# Fitting a nanobody to a charged and greasy site on a Xanthomonas protein

A surface that mixes charged and oily side chains poses a double problem: a binder must cover the hydrophobic parts without burying a charge that has no partner. The target here, a colicin D immunity protein domain-containing protein from Xanthomonas, offered such a site, mostly on helices.

Target sequence: MSFPDQITLDESMKLCLLYFERALRSSVMSPEEIYEEFGAHSGVAWELRQELLCGEALIDWDGMAAEQKIAVSRFISILKDMPLSAFSGEGLKDLLDPSWDIFRESANSFMIKDDMEGAG

Starting nanobody: QVQLVETGGGLVQPGGSLKLSCAASGSISSANFMGWYRQAPGKQRELVATMRSYGKGYSEDSVKGRFTISRDNAKNTVYLQMNSLKPEDTAVYYCNAFRINGGFKQYWGQGTQVTVSS

Computed backbone of the complex, before any changes:
Amino acid sequence: MSFPDQITLDESMKLCLLYFERALRSSVMSPEEIYEEFGAHSGVAWELRQELLCGEALIDWDGMAAEQKIAVSRFISILKDMPLSAFSGEGLKDLLDPSWDIFRESANSFMIKDDMEGAG
Amino acid sequence: QVQLVETGGGLVQPGGSLKLSCAASGSISSANFMGWYRQAPGKQRELVATMRSYGKGYSEDSVKGRFTISRDNAKNTVYLQMNSLKPEDTAVYYCNAFRINGGFKQYWGQGTQVTVSS
């Protein structure tokens, strides 16, 4: 029996990074845009959360600089503190929860700081 | 437990089209991501396209505008529409799914050969 070579740890972490960054960019869109991007169904808020939690794997990855790990860890902590009411399985209504507005502001601030420092 | 089976590969002339299918035999929850990779002889495996459980698919720059990923959740199947094929697209194409819940887990299909040759 022959299967393709197993994806390496480094390749796995780069995939996590891809999904995390994509989810972060999605999270700063309007609630209506997020809802449509995730297929306009009842579980959209939960799915966005699961994608953002890809960042949790990056905290232990040697391929990420220490200061970036700290920033990601802080962002993930904020995400995990969001109330369960933001994930009630009510589709767009979940994304209208005030906690998503607060989350979006935090995500925008994080991306603006990272872009300024990374872009030079 | 998830098993992935790719179909639709074959021999095609430059400029031609193929549609790959990846059927899943287990439940792929809305939290799983699916995608297509390819590996040409002597080259590293590269990501081609990724797909959310619902909603938008993304194609990588090397195939943007030519390859489109789509998903039919009722059939537990992900597709890769490949247009304007070039000899450099020749590779074994692999379907991949991963799950974040309860740890980072990946599932791979056996691959399907695509050969673009005149």

All structures and outcomes below came from computer prediction, and none from experiment. Residues are numbered sequentially along each chain, not by an antibody scheme.

In the starting model, the nanobody's CDR2 faced the target's charged residues Arg22, Glu37 and Glu51, while CDR3 covered the target's Leu15, Cys16, Tyr19 and Cys54. Each variant was built on, and compared with, the current lead, initially this starting design.

## CDR1 and CDR2 at the charged patch

Should the binder carry F33Y, R52H and Y54V, its affinity was predicted to fall. Its Phe33 had rested on the target's Tyr19 and Glu51, and its Tyr54 on His41. Its Arg52 had formed salt bridges with Glu37 and Glu51, hydrogen-bonded to Ser26 and leaned on Phe38. The variant could not be placed reliably, and no single change could be blamed.

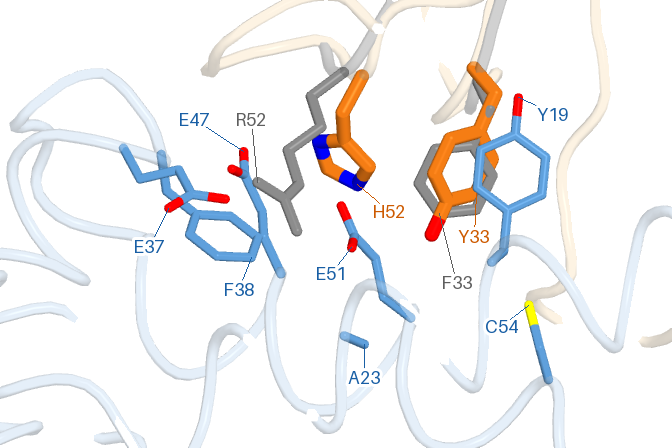
R52H and F33Y laid onto the earlier pose near the target's Tyr19, Glu37 and Glu51, with old side chains gray, new ones orange and target residues blue. Throughout, dashed lines are the polar contacts of just the one model drawn; a bond that most other predictions lack is treated as absent in the text.

Modeling suggested that, upon Y58D, the binder roughly retained its affinity. Its Tyr58 had lain against the target's Arg22 and hydrogen-bonded to Glu37, whereas aspartate formed a salt bridge with Arg22. The new charge pair, with some added packing elsewhere, apparently just offset the lost ring. The lead stayed as it was.

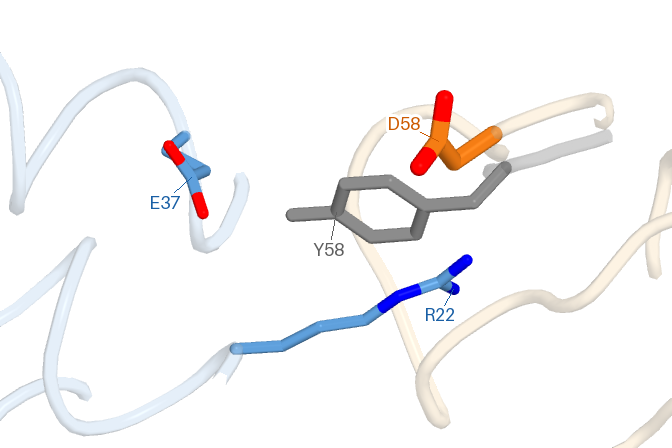
Y58D beside the target's Arg22 and Glu37.

Binding-wise, the variant with F33L, R52P and N101H was predicted to be impaired, and its position on the target was uncertain. The binder's Asn101 had only grazed the target's Gln50, so the larger losses were plausibly the ring at 33 and the charge at 52. Proline may also have strained CDR2.

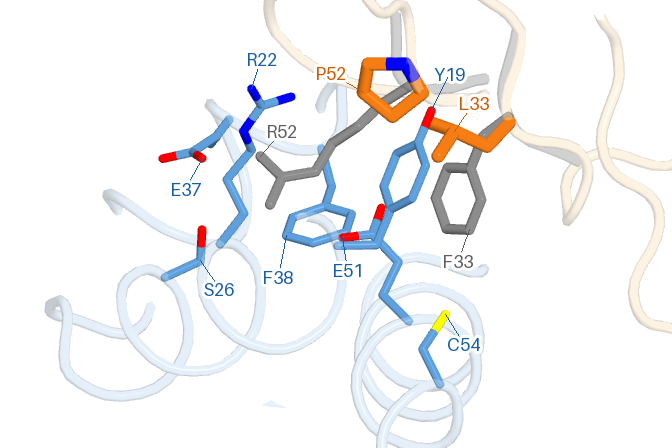
R52P and F33L laid onto the earlier pose near the target's Tyr19, Glu37 and Glu51.

With R52D alone, affinity was expected to fall. No dependable complex emerged, but the chemistry suggested a reason: a short, negative side chain had replaced a long, positive one that bridged the target's Glu37 and Glu51.

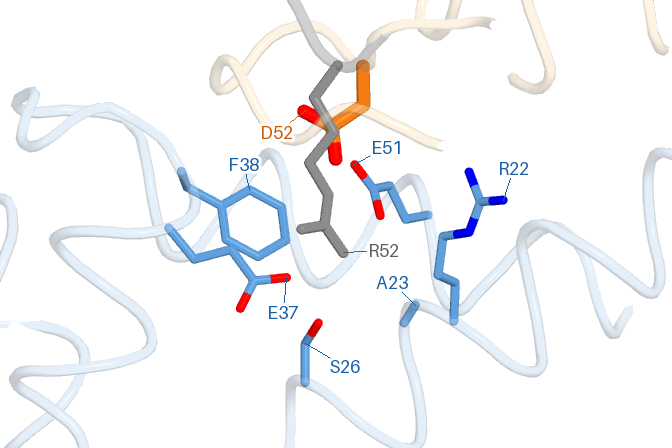
R52D laid onto the earlier pose near the target's Glu37, Phe38 and Glu51.

## Around the target's Glu51 and along CDR3

Modeling suggested that, upon F33H, the binder gained affinity. Histidine kept the packing on the target's Tyr19 and hydrogen-bonded to Glu51, which phenylalanine had merely pressed against. A polar ring probably suited this border between an aromatic residue and an acid. The binder's Tyr37 also reached the target's Leu15, and its Ile100 met Gln50 and Glu51. This variant became the current lead.

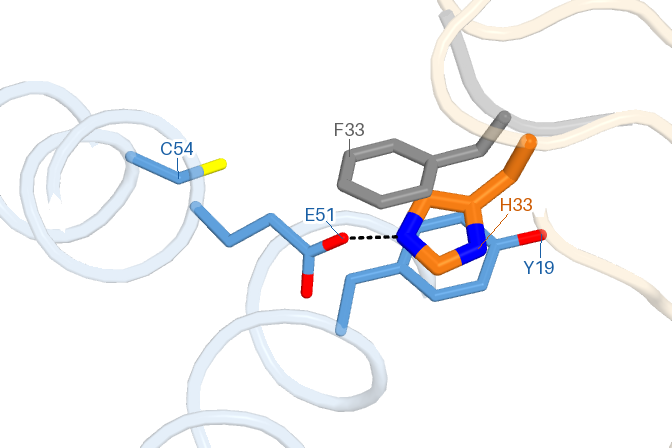
F33H among the target's Tyr19, Glu51 and Cys54.

For binding, the variant with Y54V, N96S and Q106P was predicted to be severely impaired. In the lead, the binder's Tyr54 lay on the target's His41, Asn96 brushed Leu15, and Gln106 hydrogen-bonded to the side chain and backbone of Ser12. The variant had no trustworthy binding geometry, leaving the cause unresolved.

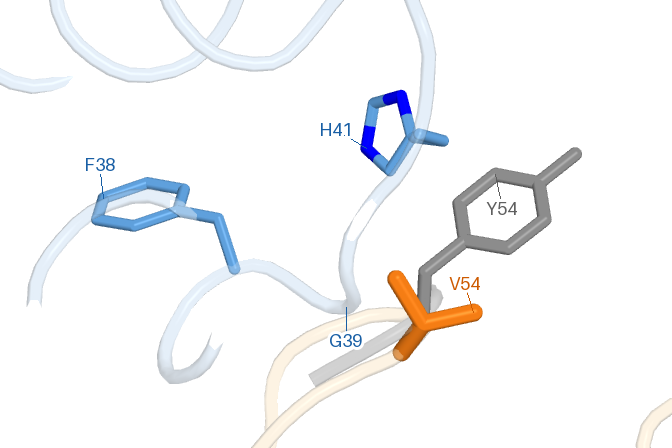
Y54V near the target's Phe38, Gly39 and His41.

Should the binder carry R52H alone, its affinity was predicted to fall steeply. The model again failed to settle on a placement. Histidine is shorter than arginine and mostly neutral, so it probably could not bridge the target's Glu37 and Glu51.

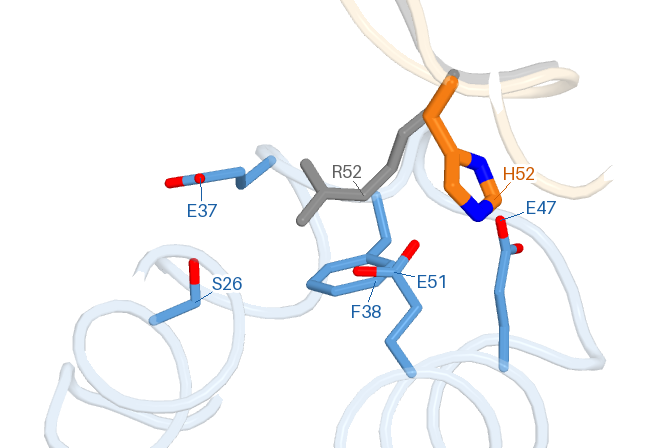
R52H laid onto the earlier pose near the target's Glu37, Phe38 and Glu51.

Modeling suggested that, upon I100L, affinity stayed about level. Leucine kept isoleucine's contacts with the target's Gln50 and Glu51 and added Cys54, while the binder's Glu60 lost its salt bridge to the target's Arg22. These shifts may have canceled out, and the change was not kept.

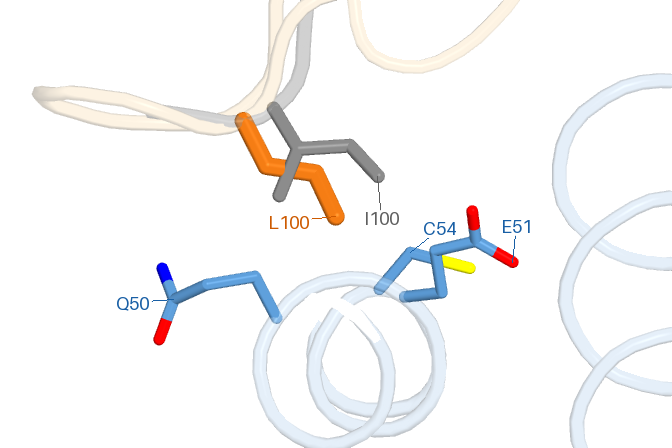
I100L against the target's Gln50, Glu51 and Cys54.

## The CDR2 loop and its CDR3 neighbors

Binding-wise, the variant with S53R, Y58E and K105H was predicted to be improved. The binder's Ser53 had made no lasting contact, but arginine reached the target's Glu47 to form a salt bridge. Glu58 gave up the tyrosine's contacts and only skimmed the target's Arg22, while binder position 105 had no steady partner before or after. The new salt bridge was the likeliest contributor, though it was never tested alone. The binder's His33 lost its hydrogen bond to Glu51, so that bond seemed dispensable. All three changes entered the current lead.

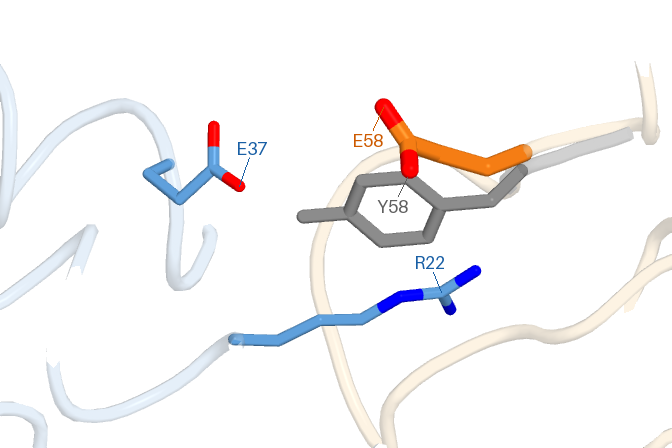
Y58E near the target's Arg22 and Glu37.

With R52Y, Y54F and F98M, affinity was expected to drop sharply. The binder's Tyr52 packed widely and hydrogen-bonded to the target's Ser26 and the Arg22 backbone, but both of arginine's salt bridges were gone. Phe54 kept the target's His41 and added Glu47. Met98 held Tyr19 and Cys54 but lost phenylalanine's contacts with Leu15 and Cys16. The new contacts apparently could not make up for the lost charge pairing and hydrophobic cover.

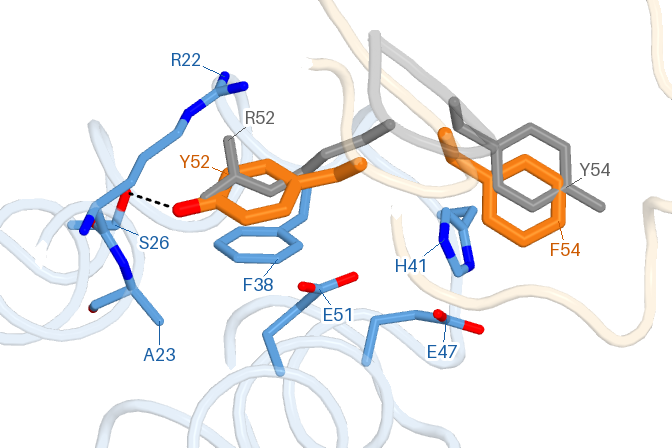
R52Y and Y54F near the target's Arg22, Ser26, Phe38, His41 and Glu51.

Modeling suggested that, upon I100L in this newer lead, the binder lost affinity. Isoleucine now touched the target's Gln50, Glu51 and Cys54, and leucine kept only Glu51. The binder's Phe98 also slipped off Cys16 and Cys54, and its Thr50 traded a hydrogen bond to Arg22 for one to Tyr19. A change that had been neutral earlier seemed here to loosen the surrounding packing.

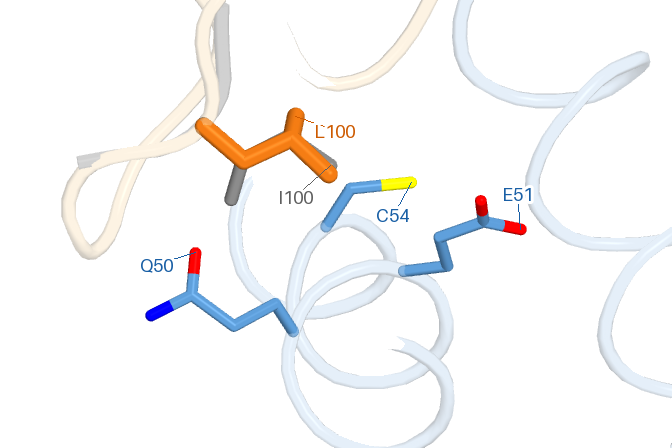
I100L near the target's Gln50, Glu51 and Cys54.

In predicted binding, the variant with R52K, I100Y and F104M was impaired. The binder's Lys52 kept a salt bridge to the target's Glu37 but not to Glu51. Tyr100 left Gln50 and Glu51, keeping Cys54, touching Leu53 and hydrogen-bonding to Glu56. Met104 covered Met13 and Cys16 but, unlike phenylalanine, missed Ser12 and Ala57. Any of these could have contributed.

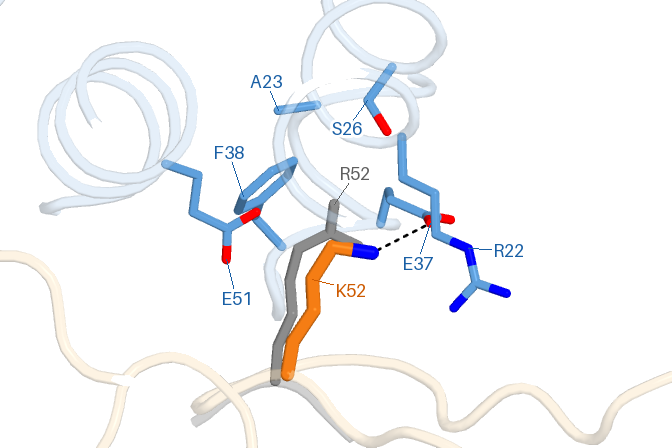
R52K near the target's Glu37, Phe38 and Glu51.

Should the binder carry R52K, R53K and G55M, its affinity was predicted to fall steeply. This time Lys52 paired with the target's Glu51 but not Glu37, and Lys53 lost the bridge to Glu47. Where glycine had made only glancing contact, Met55 pressed on the target's Arg22, Ala23, Phe38 and Glu51. The binder shifted, perhaps to accommodate that bulk, and its Thr50 and Glu60 lost their bonds to Arg22. In neither variant had lysine spanned both glutamates as arginine's broad guanidinium group did.

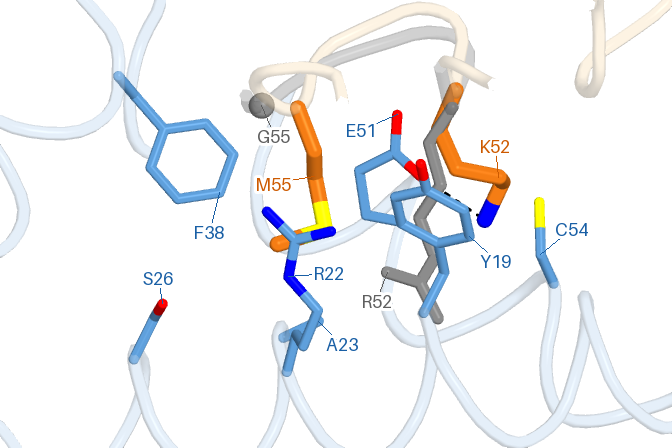
R52K and G55M near the target's Arg22, Phe38 and Glu51, with the old binder laid onto the new pose.

## From the target's His41 across to Ser12

Modeling suggested that, upon Y54L, the binder lost much of its affinity. Leucine still touched the target's His41, as tyrosine had. Elsewhere, the binder's Phe98 left the target's Leu15 and its His33 regained the hydrogen bond to Glu51. These modest differences did not explain so large a drop.

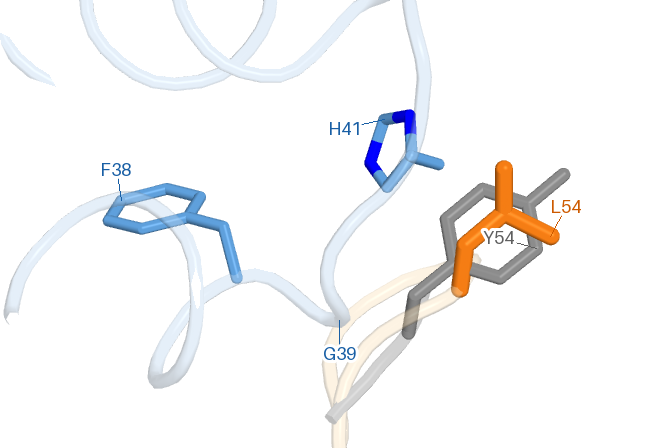
Y54L beside the target's Phe38, Gly39 and His41.

Binding-wise, the R52N variant was predicted to be badly impaired. Short, neutral asparagine made no stable contact, forfeiting the salt bridges to the target's Glu37 and Glu51 and the packing on Phe38. The binder moved, its Tyr54 met Phe38, and its Glu58 replaced Glu60 as the partner of the target's Arg22. Arg52 thus appeared to fix the binder's orientation as well as supply charge.

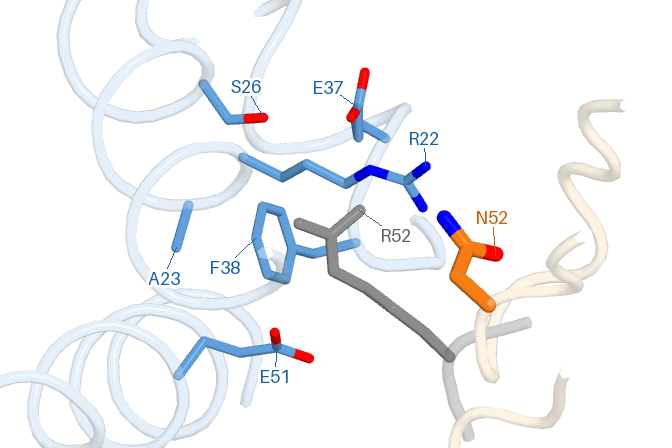
R52N near the target's Glu37, Phe38 and Glu51.

With Q106V, affinity was expected to rise. Valine gave up glutamine's hydrogen bonds to the target's Ser12 but kept the packing on Ser12 and Leu15. Those bonds may have been worth little in competition with water, whereas a compact hydrophobic side chain plausibly suited Leu15. This variant became the current lead.

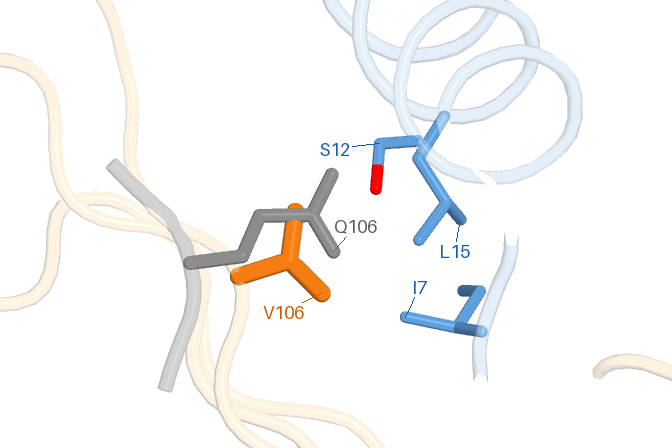
Q106V near the target's Ile7, Ser12 and Leu15.

Modeling suggested that, upon Y54L in this lead, the binder roughly retained its affinity. Leucine again took over tyrosine's contact with the target's His41. The contacts did not reveal why a previously costly change was now tolerated, and it was not kept.

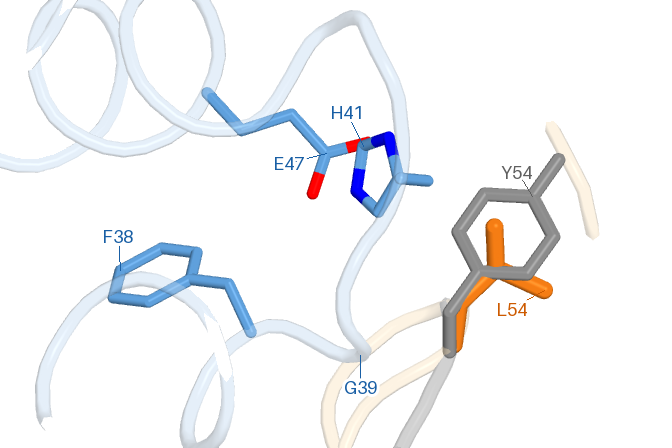
Y54L near the target's Phe38, Gly39, His41 and Glu47.

## The assembled interface

The best design carried F33H, S53R, Y58E, K105H and Q106V. It was predicted to bind far better than the starting nanobody, with a confidently modeled interface.

Final sequence: QVQLVETGGGLVQPGGSLKLSCAASGSISSANHMGWYRQAPGKQRELVATMRRYGKGESEDSVKGRFTISRDNAKNTVYLQMNSLKPEDTAVYYCNAFRINGGFHVYWGQGTQVTVSS

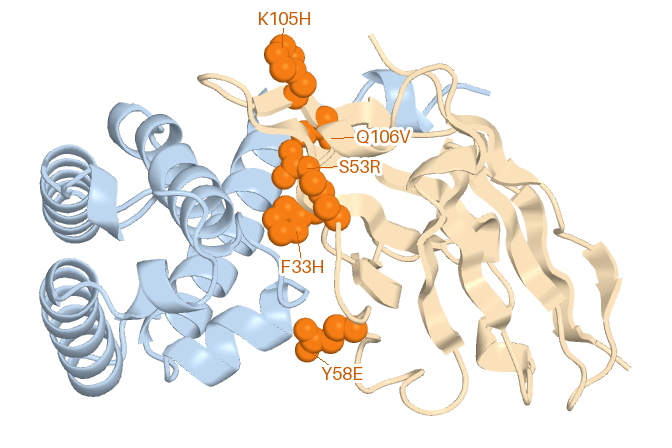
The final complex, with the target pale blue, the binder pale orange and side chains that differ from the start as orange spheres.

At the charged patch, the predictions favored arginine at binder position 52, bridging the target's Glu37 and Glu51 beside Phe38. Every variant that replaced it fared worse, including the single changes to aspartate, histidine and asparagine. The favored design also paired its Arg53 with the target's Glu47, and its Thr50 and Glu60 with Arg22. Histidine was preferred to phenylalanine at binder position 33, against Tyr19. Position 58 tolerated an acid, and tyrosine was the safer choice at 54, against His41.

Across the target's Leu15, Cys16, Tyr19 and Cys54, the predictions favored hydrophobic cover from the binder's Phe98, Ile100, Phe104 and Val106, although the two phenylalanines were replaced only alongside other changes. They argued against shortening or neutralizing position 52 and, less certainly, against bulk at 55. They also cautioned against assuming that an extra hydrogen bond would help, or that a change tolerated in one lead would be tolerated in another.